# Changing an antibody Fv against a HigB family toxin

The target is a type II toxin-antitoxin system HigB family toxin from Bacteroidota.

Target sequence: MNNIVSLKTLKEHWQRSGRDDSEEQLKAWYHEAKKATWQNPNEVETQYKNASIVGDNRIVFNICGNKYRLVVKVNYKAQWIFIRFVGTHKEYDKIDVTTI

Starting Fv, numbered sequentially along each chain: VH: DVQLQESGPSLVKPSQTLSLTCSVTGDSISSDQWSWIRKFPGNRLEYMGYVTRGGNTNYNPSLKSRISITRDTSKNQYYLDLNSVTTEDTATYYCANTVRYYWGQGTLVTVSA VL: DIVLTQSPATLSVTPGNSVSLSCRASQSIQFNLHWYQQKSHESPRLLIKAASSRMSGIPSRFSGSGSGTDFTLSINSVETEDFGMYFCQQIQNRFRTFGGGTKLEIK

The two are predicted to dock like this:
Amino acid sequence: MNNIVSLKTLKEHWQRSGRDDSEEQLKAWYHEAKKATWQNPNEVETQYKNASIVGDNRIVFNICGNKYRLVVKVNYKAQWIFIRFVGTHKEYDKIDVTTI
Amino acid sequence: DVQLQESGPSLVKPSQTLSLTCSVTGDSISSDQWSWIRKFPGNRLEYMGYVTRGGNTNYNPSLKSRISITRDTSKNQYYLDLNSVTTEDTATYYCANTVRYYWGQGTLVTVSA
Amino acid sequence: DIVLTQSPATLSVTPGNSVSLSCRASQSIQFNLHWYQQKSHESPRLLIKAASSRMSGIPSRFSGSGSGTDFTLSINSVETEDFGMYFCQQIQNRFRTFGGGTKLEIK
């Protein structure tokens, strides 16, 4: 099982005006990711075929199709997942995914 | 399908600025990183750097004082400027999106007096 | 900086035989390694992402393995179209360094 840091970050996103449509899929992602035993990025991609492997153990997930992006950094050895970003694709355009 | 095409001069004199354009067709430029990579004579590849759609850049430290990568999202283009070139900058230059794995065909630039 | 060392520099093989190409990183890069093929006068083609994930359309005779500092690209039963350059690339940090390459040539 993974430790995820943190559900609060996801809650803050879906509690923003106009973002409540992301709640169900972010909760589903959270519970699936928490149960997962991913040993490497390829296992992530097997479970989430549209996920992007972007380096430095970062994975980008699509939430609600193309509407939202979720960026995490995974420590596969320790089974920790650090949420680095969640937002709209317009907000995602403003970050550098490899350093955030 | 996304296609990338490099354009610019094939011959540049030492001390001048090498300027290249990458034109992207197909899907629009997204938030992905848009890169320049070069291949030297002798088959060594060098990752030069990238620009994001939002304008964030990252440059190879060996080039940092000489390189600029910019974009024009309205034209679906991004650009390489490499200042103060020497004959050691002779290479085939590729534009690429290395997150989605699209590469241009490459353009040979020779730096010669 | 992360340095990738590929060995051997040149590998001569008779078609039908199998080969292994090595890429060693100067520090752990976990699974953050890509393998590219480049044939003469072509752009690089991504074969394997994240150490072991074969790209769609790449023949099953190509496989990647390893993690940490030691990585291998294996080609079972080399075919004539496989000759060319092979590069590893680290994606651990934003500098995305390439290895020096291995030339695969006909024996």

Every structure and binding outcome here is a computed prediction, not a measurement.

## Light-chain F31V

What happens when valine replaces this CDR-L1 phenylalanine?

Prediction: The mutant is predicted to bind worse than the starting design, which remains the baseline. Neither can be placed reliably on the target, so contacts cannot explain the difference.

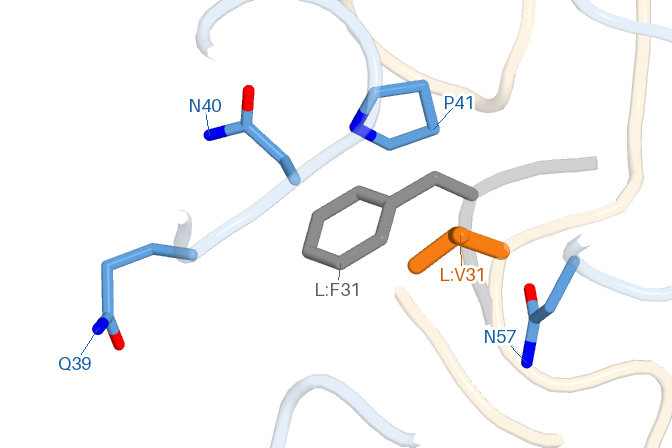
Light-chain F31V near target Q39, N40, P41 and N57, with the old side chain gray, the new one orange and target residues blue. Only one of the repeated predictions is pictured each time, with dashes for its possible hydrogen bonds; the description keeps to bonds found in a majority of the models.

## Heavy-chain S30D and D32P

What follows from moving an aspartate along CDR-H1 and putting proline in its old place?

Prediction: The predicted effect is positive, and both changes enter the baseline. The model now settles on a binding mode, in which heavy-chain D30 forms a salt bridge with target R69 and rests against H89, while heavy-chain P32 meets target Y92 and V97. Charge pairing and a stiffer, less polar loop may both help, but neither change is tested alone.

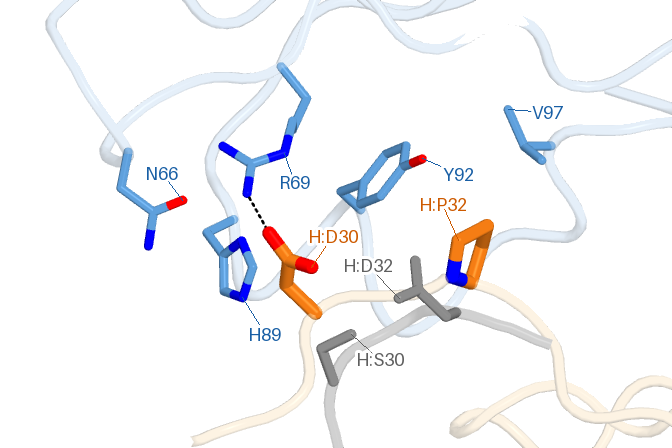
Heavy-chain S30D and D32P with target N66, R69, H89, Y92 and V97.

## Heavy-chain Y50K

How does lysine compare with tyrosine at this CDR-H2 position?

Prediction: The change is predicted to be tolerated, without a gain, and the baseline keeps tyrosine. Tyrosine lies against target D96 and hydrogen-bonds to both D96 and T98. Lysine keeps the T98 bond and forms a salt bridge with D96, which plausibly makes up for the missing ring.

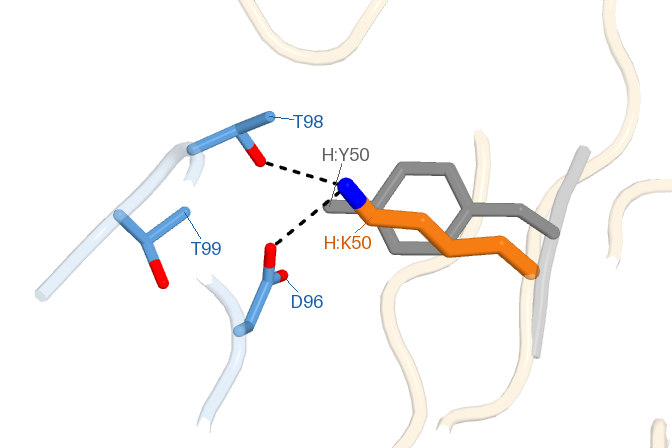
Heavy-chain Y50K with target D96, T98 and T99.

## Heavy-chain Y101H

Does a smaller ring in CDR-H3 make a difference?

Prediction: Binding is predicted to be about the same, so the baseline stands. Tyrosine only grazes target I53 and histidine makes no lasting contact, suggesting there is little to lose. A hydrogen bond appears between light-chain S52 and target N42, without a net benefit.

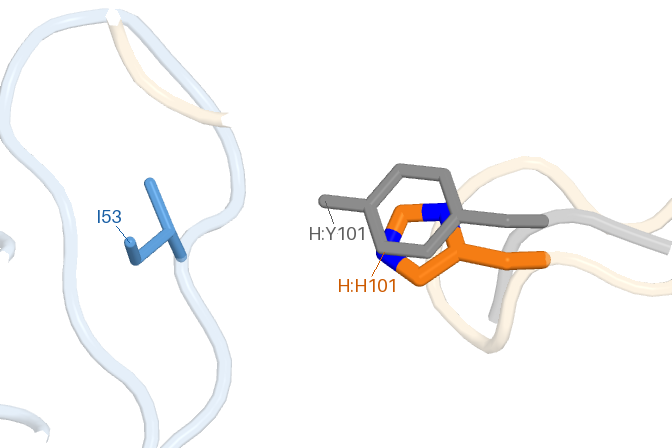
Heavy-chain Y101H beside target I53.

## Heavy-chain R53K

What does exchanging one positive side chain for another do in CDR-H2?

Prediction: The predicted effect is neutral, and arginine stays. Both residues sit against target D93 and form a salt bridge with it, so the charge probably matters more than the group carrying it. Light-chain R94 also gains contact with target T99.

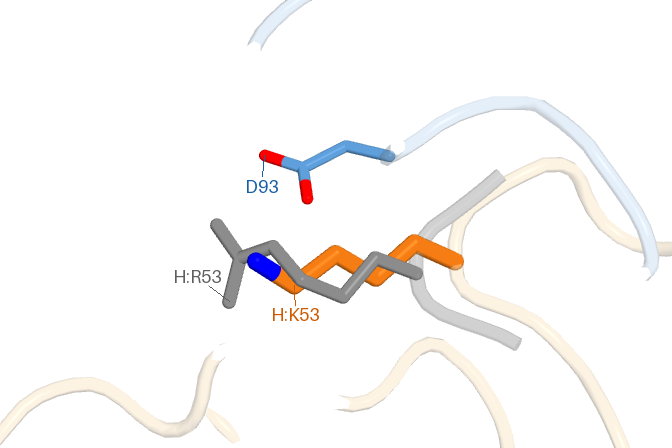
Heavy-chain R53K beside target D93.

## Heavy-chain T52S

What happens when this CDR-H2 threonine loses its methyl group?

Prediction: The mutant is predicted to bind worse and is set aside. Threonine packs against target D96, whereas the serine mutant has no reliable binding mode. The methyl may support that packing or the shape of the loop.

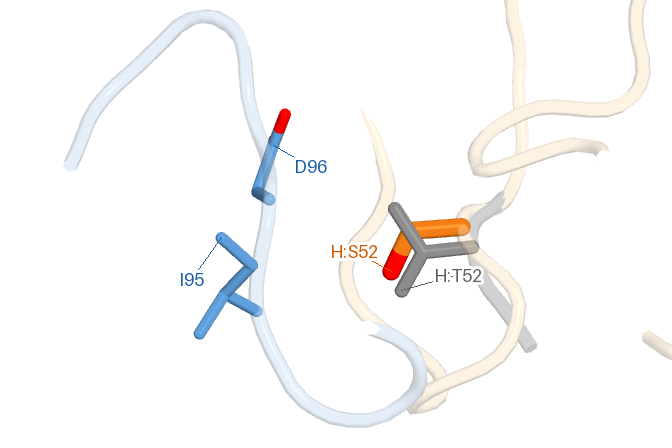
Heavy-chain T52S with target I95 and D96.

## Heavy-chain Y50F and light-chain Q30Y

How does the Fv fare with one hydroxyl fewer in CDR-H2 and a new ring in CDR-L1?

Prediction: The pair is predicted to be very damaging, and neither change is kept. In the baseline, heavy-chain Y50 hydrogen-bonds to target D96 and T98, and light-chain Q30 to target N57. Phenylalanine cannot make tyrosine's hydrogen bonds, a possible cause, but the mutant cannot be placed with confidence and either change could be responsible.

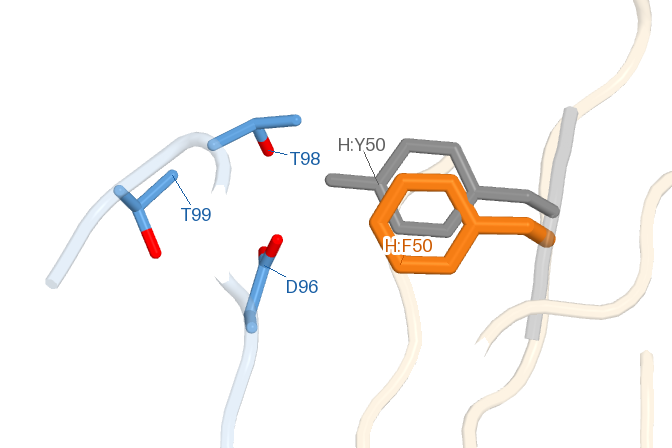
Heavy-chain Y50F with target D96, T98 and T99.

## Heavy-chain Q33L

What does leucine do in place of this CDR-H1 glutamine?

Prediction: The change is predicted to be advantageous and joins the baseline. Glutamine only brushes target D96, V97 and T98, while leucine packs against T98. A nonpolar side chain may fit better against that threonine's methyl group. Light-chain R94 also comes to rest on target T99.

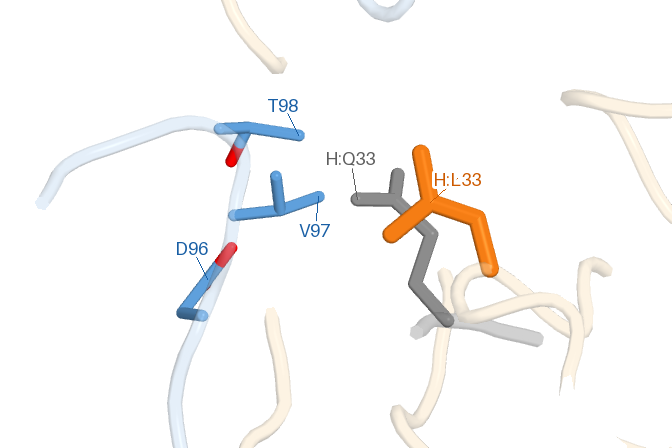
Heavy-chain Q33L with target D96, V97 and T98.

## Heavy-chain T52K

How does a long, positive side chain compare with this CDR-H2 threonine?

Prediction: The mutant is predicted to bind far worse, so threonine stays. Threonine's contact with the acidic target D96 might seem to invite lysine, yet the mutant has no dependable placement. The position may require a compact, branched shape.

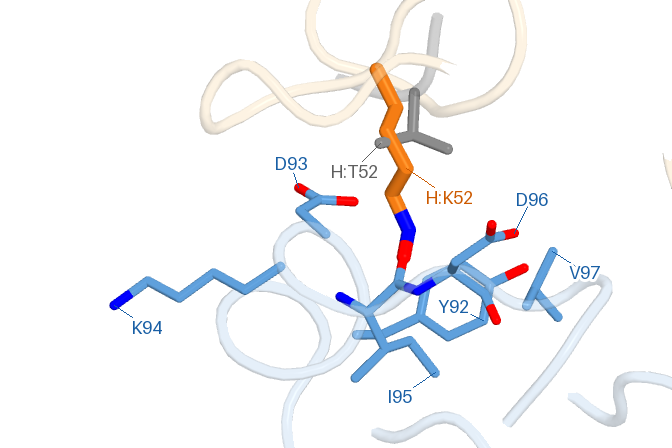
Heavy-chain T52K with target residues Y92 through V97.

## Light-chain Q30T and K49Y

What results from threonine in CDR-L1 together with tyrosine in the framework?

Prediction: The predicted effect is strongly negative, and the baseline is unchanged. Light-chain T30 preserves the hydrogen bond to target N57. Light-chain Y49 still touches target I53, but trades lysine's salt bridge with target E45 for a hydrogen bond and packing.

Elsewhere, the light chain gains contacts with target Y76 and D56, while heavy-chain V99 loses target V54. The lost charge pair and V54 packing may outweigh the gains, though the two changes cannot be separated.

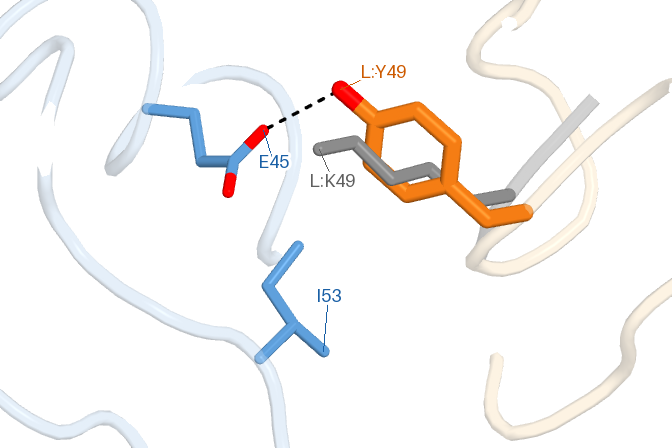
Light-chain K49Y with target E45 and I53.

## Heavy-chain Y50N and G54Y

What if CDR-H2 gives up one tyrosine and acquires another?

Prediction: Much worse binding is predicted, and both changes are dropped. In the baseline, heavy-chain Y50 bonds to target D96 and T98, and heavy-chain G54 makes a backbone-to-backbone hydrogen bond with target D93. The mutant yields no trustworthy complex. Asparagine may be too short, or replacing glycine may distort the loop, or both.

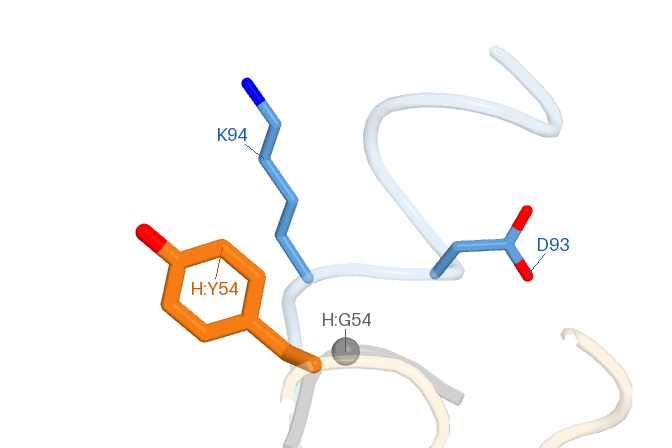
Heavy-chain G54Y with target D93 and K94.

## Heavy-chain V99A

What is the effect of alanine in place of this CDR-H3 valine?

Prediction: The change is predicted to be damaging, so valine remains. Valine packs against target V54, while alanine holds no steady contact, probably because it is too short to reach this hydrophobic partner.

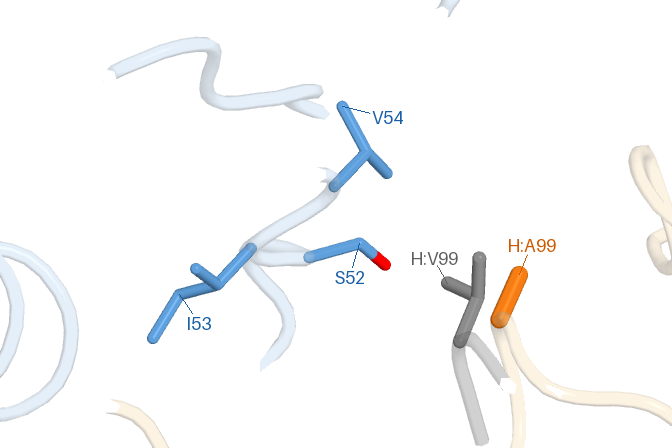
Heavy-chain V99A with target S52, I53 and V54.

## Heavy-chain D30K and light-chain R96L

What comes of reversing a charge in CDR-H1 and removing one in CDR-L3?

Prediction: The mutant is predicted to bind far worse and is discarded. Heavy-chain D30 only skims target N66, R69, H89 and D93 in this baseline, and lysine skims just the last two. Light-chain R96 hydrogen-bonds to the backbone of target V54, whereas leucine finds no stable partner. Heavy-chain L33 also loses target T98. These losses, and perhaps repulsion from target R69, could all contribute.

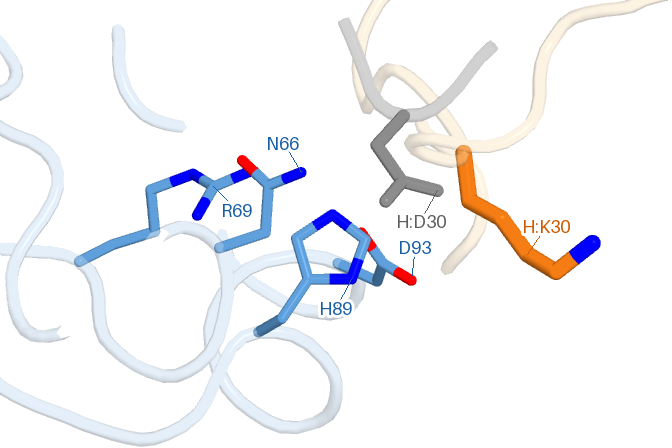
Heavy-chain D30K with target N66, R69, H89 and D93.

## Heavy-chain T52S alongside L33

How does serine fare in CDR-H2 now that the baseline carries heavy-chain L33?

Prediction: The predicted effect is again negative, and threonine is retained. This time the mutant can be placed: serine loses the packing against target D96 and only brushes D93 and I95. That supports a role for the methyl group. A new hydrogen bond from light-chain N32 to the backbone of target D56 does not compensate.

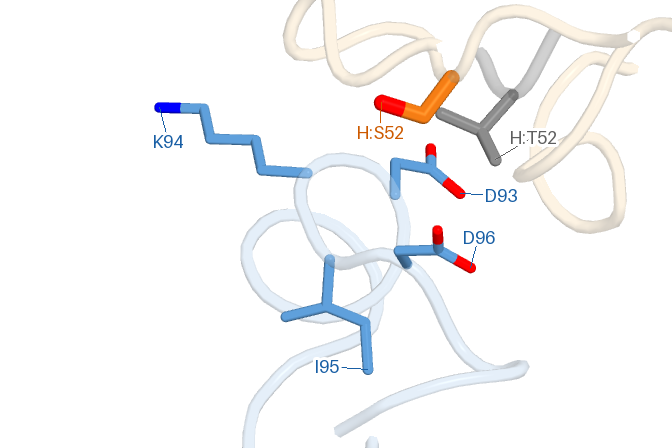
Heavy-chain T52S with target D93, K94, I95 and D96.

## Light-chain F31Y

What does adding a hydroxyl to this CDR-L1 ring do?

Prediction: Worse binding is predicted, so phenylalanine stays. Both rings lie against target N40 and P41, and the contacts do not explain the difference.

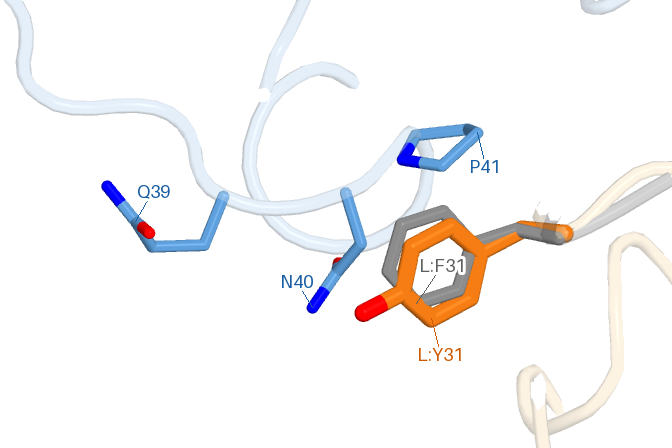
Light-chain F31Y with target Q39, N40 and P41.

## Light-chain S53G

What happens when glycine replaces this CDR-L2 serine?

Prediction: The mutant is predicted to bind better and becomes the baseline. Serine touches target N42 and hydrogen-bonds to it, while glycine hardly reaches it. However, light-chain K49 and A50 both gain backbone hydrogen bonds to N42. Removing the side chain may let the target's asparagine settle against the loop backbone.

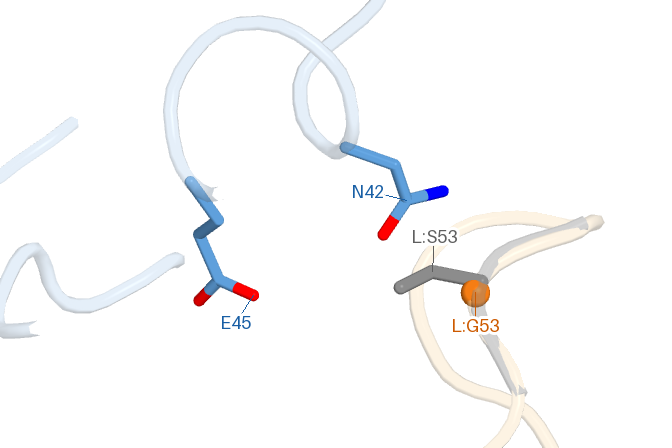
Light-chain S53G with target N42 and E45.

## Heavy-chain L33E and N56R

How do a negative charge in CDR-H1 and a positive one in CDR-H2 affect binding?

Prediction: Together they are predicted to be highly damaging, and neither is adopted. Heavy-chain E33 gives up leucine's packing on target T98 and puts a like charge near target D96. Heavy-chain N56 hydrogen-bonds to the backbone of target K94 and rests on D96, whereas arginine only grazes that stretch. Repulsion and lost fit are both plausible causes.

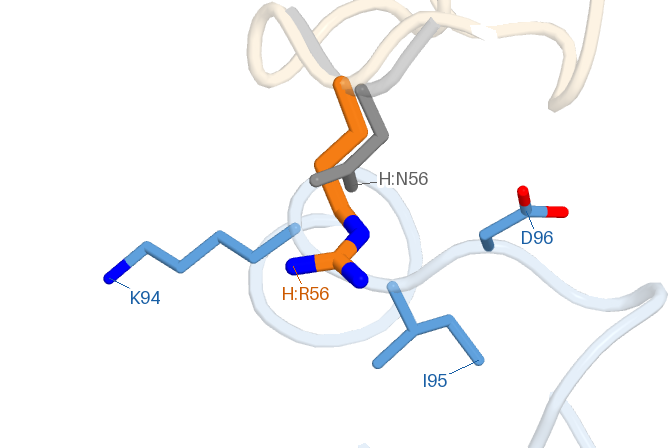
Heavy-chain N56R with target K94, I95 and D96.

## Light-chain S52P

How does proline compare with serine at this CDR-L2 position?

Prediction: The predicted effect is negative, and the baseline keeps serine. Serine hydrogen-bonds to target N42, while proline makes only glancing contact, probably because it has neither a hydroxyl nor a backbone NH to offer.

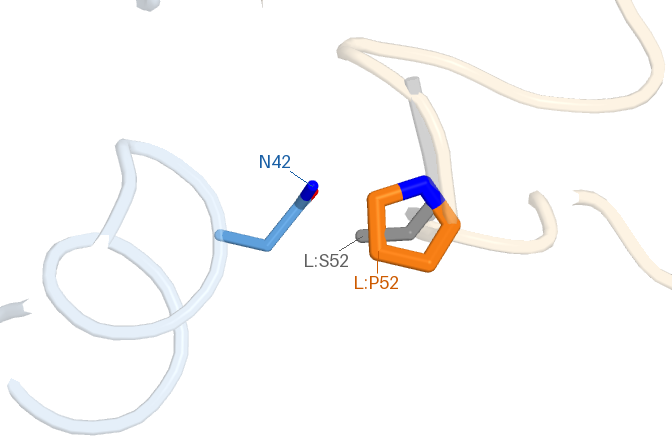
Light-chain S52P beside target N42.

## Heavy-chain S30D, D32P and Q33L with light-chain S53G

The best design overall carries these four changes. It is predicted to bind far better than the starting Fv, and its interface is modelled with confidence.

Final sequence: VH: DVQLQESGPSLVKPSQTLSLTCSVTGDSIDSPLWSWIRKFPGNRLEYMGYVTRGGNTNYNPSLKSRISITRDTSKNQYYLDLNSVTTEDTATYYCANTVRYYWGQGTLVTVSA VL: DIVLTQSPATLSVTPGNSVSLSCRASQSIQFNLHWYQQKSHESPRLLIKAASGRMSGIPSRFSGSGSGTDFTLSINSVETEDFGMYFCQQIQNRFRTFGGGTKLEIK

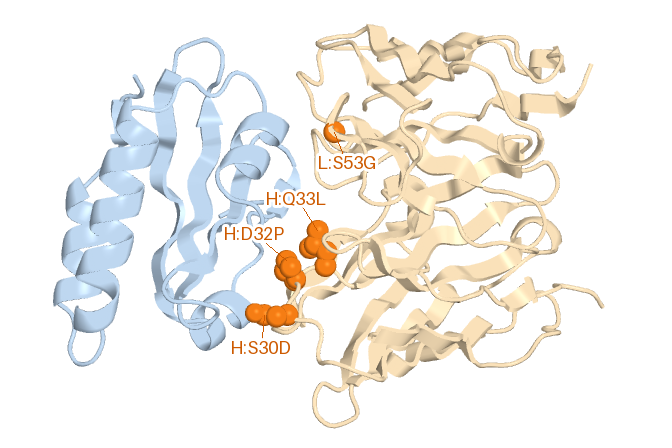
The final complex, with the target pale blue, the binder pale orange and side chains that differ from the start as orange spheres.

## What this target wants from a binder

The predictions favor a heavy chain fitted closely to target D93 through T98. In CDR-H1, that means nonpolar P32 and L33 against target V97 and T98, with acidic D30 facing target R69. In CDR-H2, it means tyrosine or lysine at 50 to bond with target D96 and T98, threonine at 52, and a positive residue at 53 for target D93. Heavy-chain G54 and N56 bond to the target's backbone, and valine is preferred to alanine at heavy-chain 99.

In the light chain, the predictions favor F31 against target N40 and P41, K49 paired with target E45, and S52 and G53 in the loop that receives target N42. Light-chain Q30 and N32 supply polar partners for target N57. Light-chain I91 and R96 hold the backbone of target D56 and V54, while light-chain R94 rests on target T99.

The predictions disfavor serine or lysine at heavy-chain 52, valine or tyrosine at light-chain 31, and proline at light-chain 52. With less certainty, because the changes come in pairs, they also argue against an acid near target D96, bulk at heavy-chain 54, and giving up light-chain K49 or R96.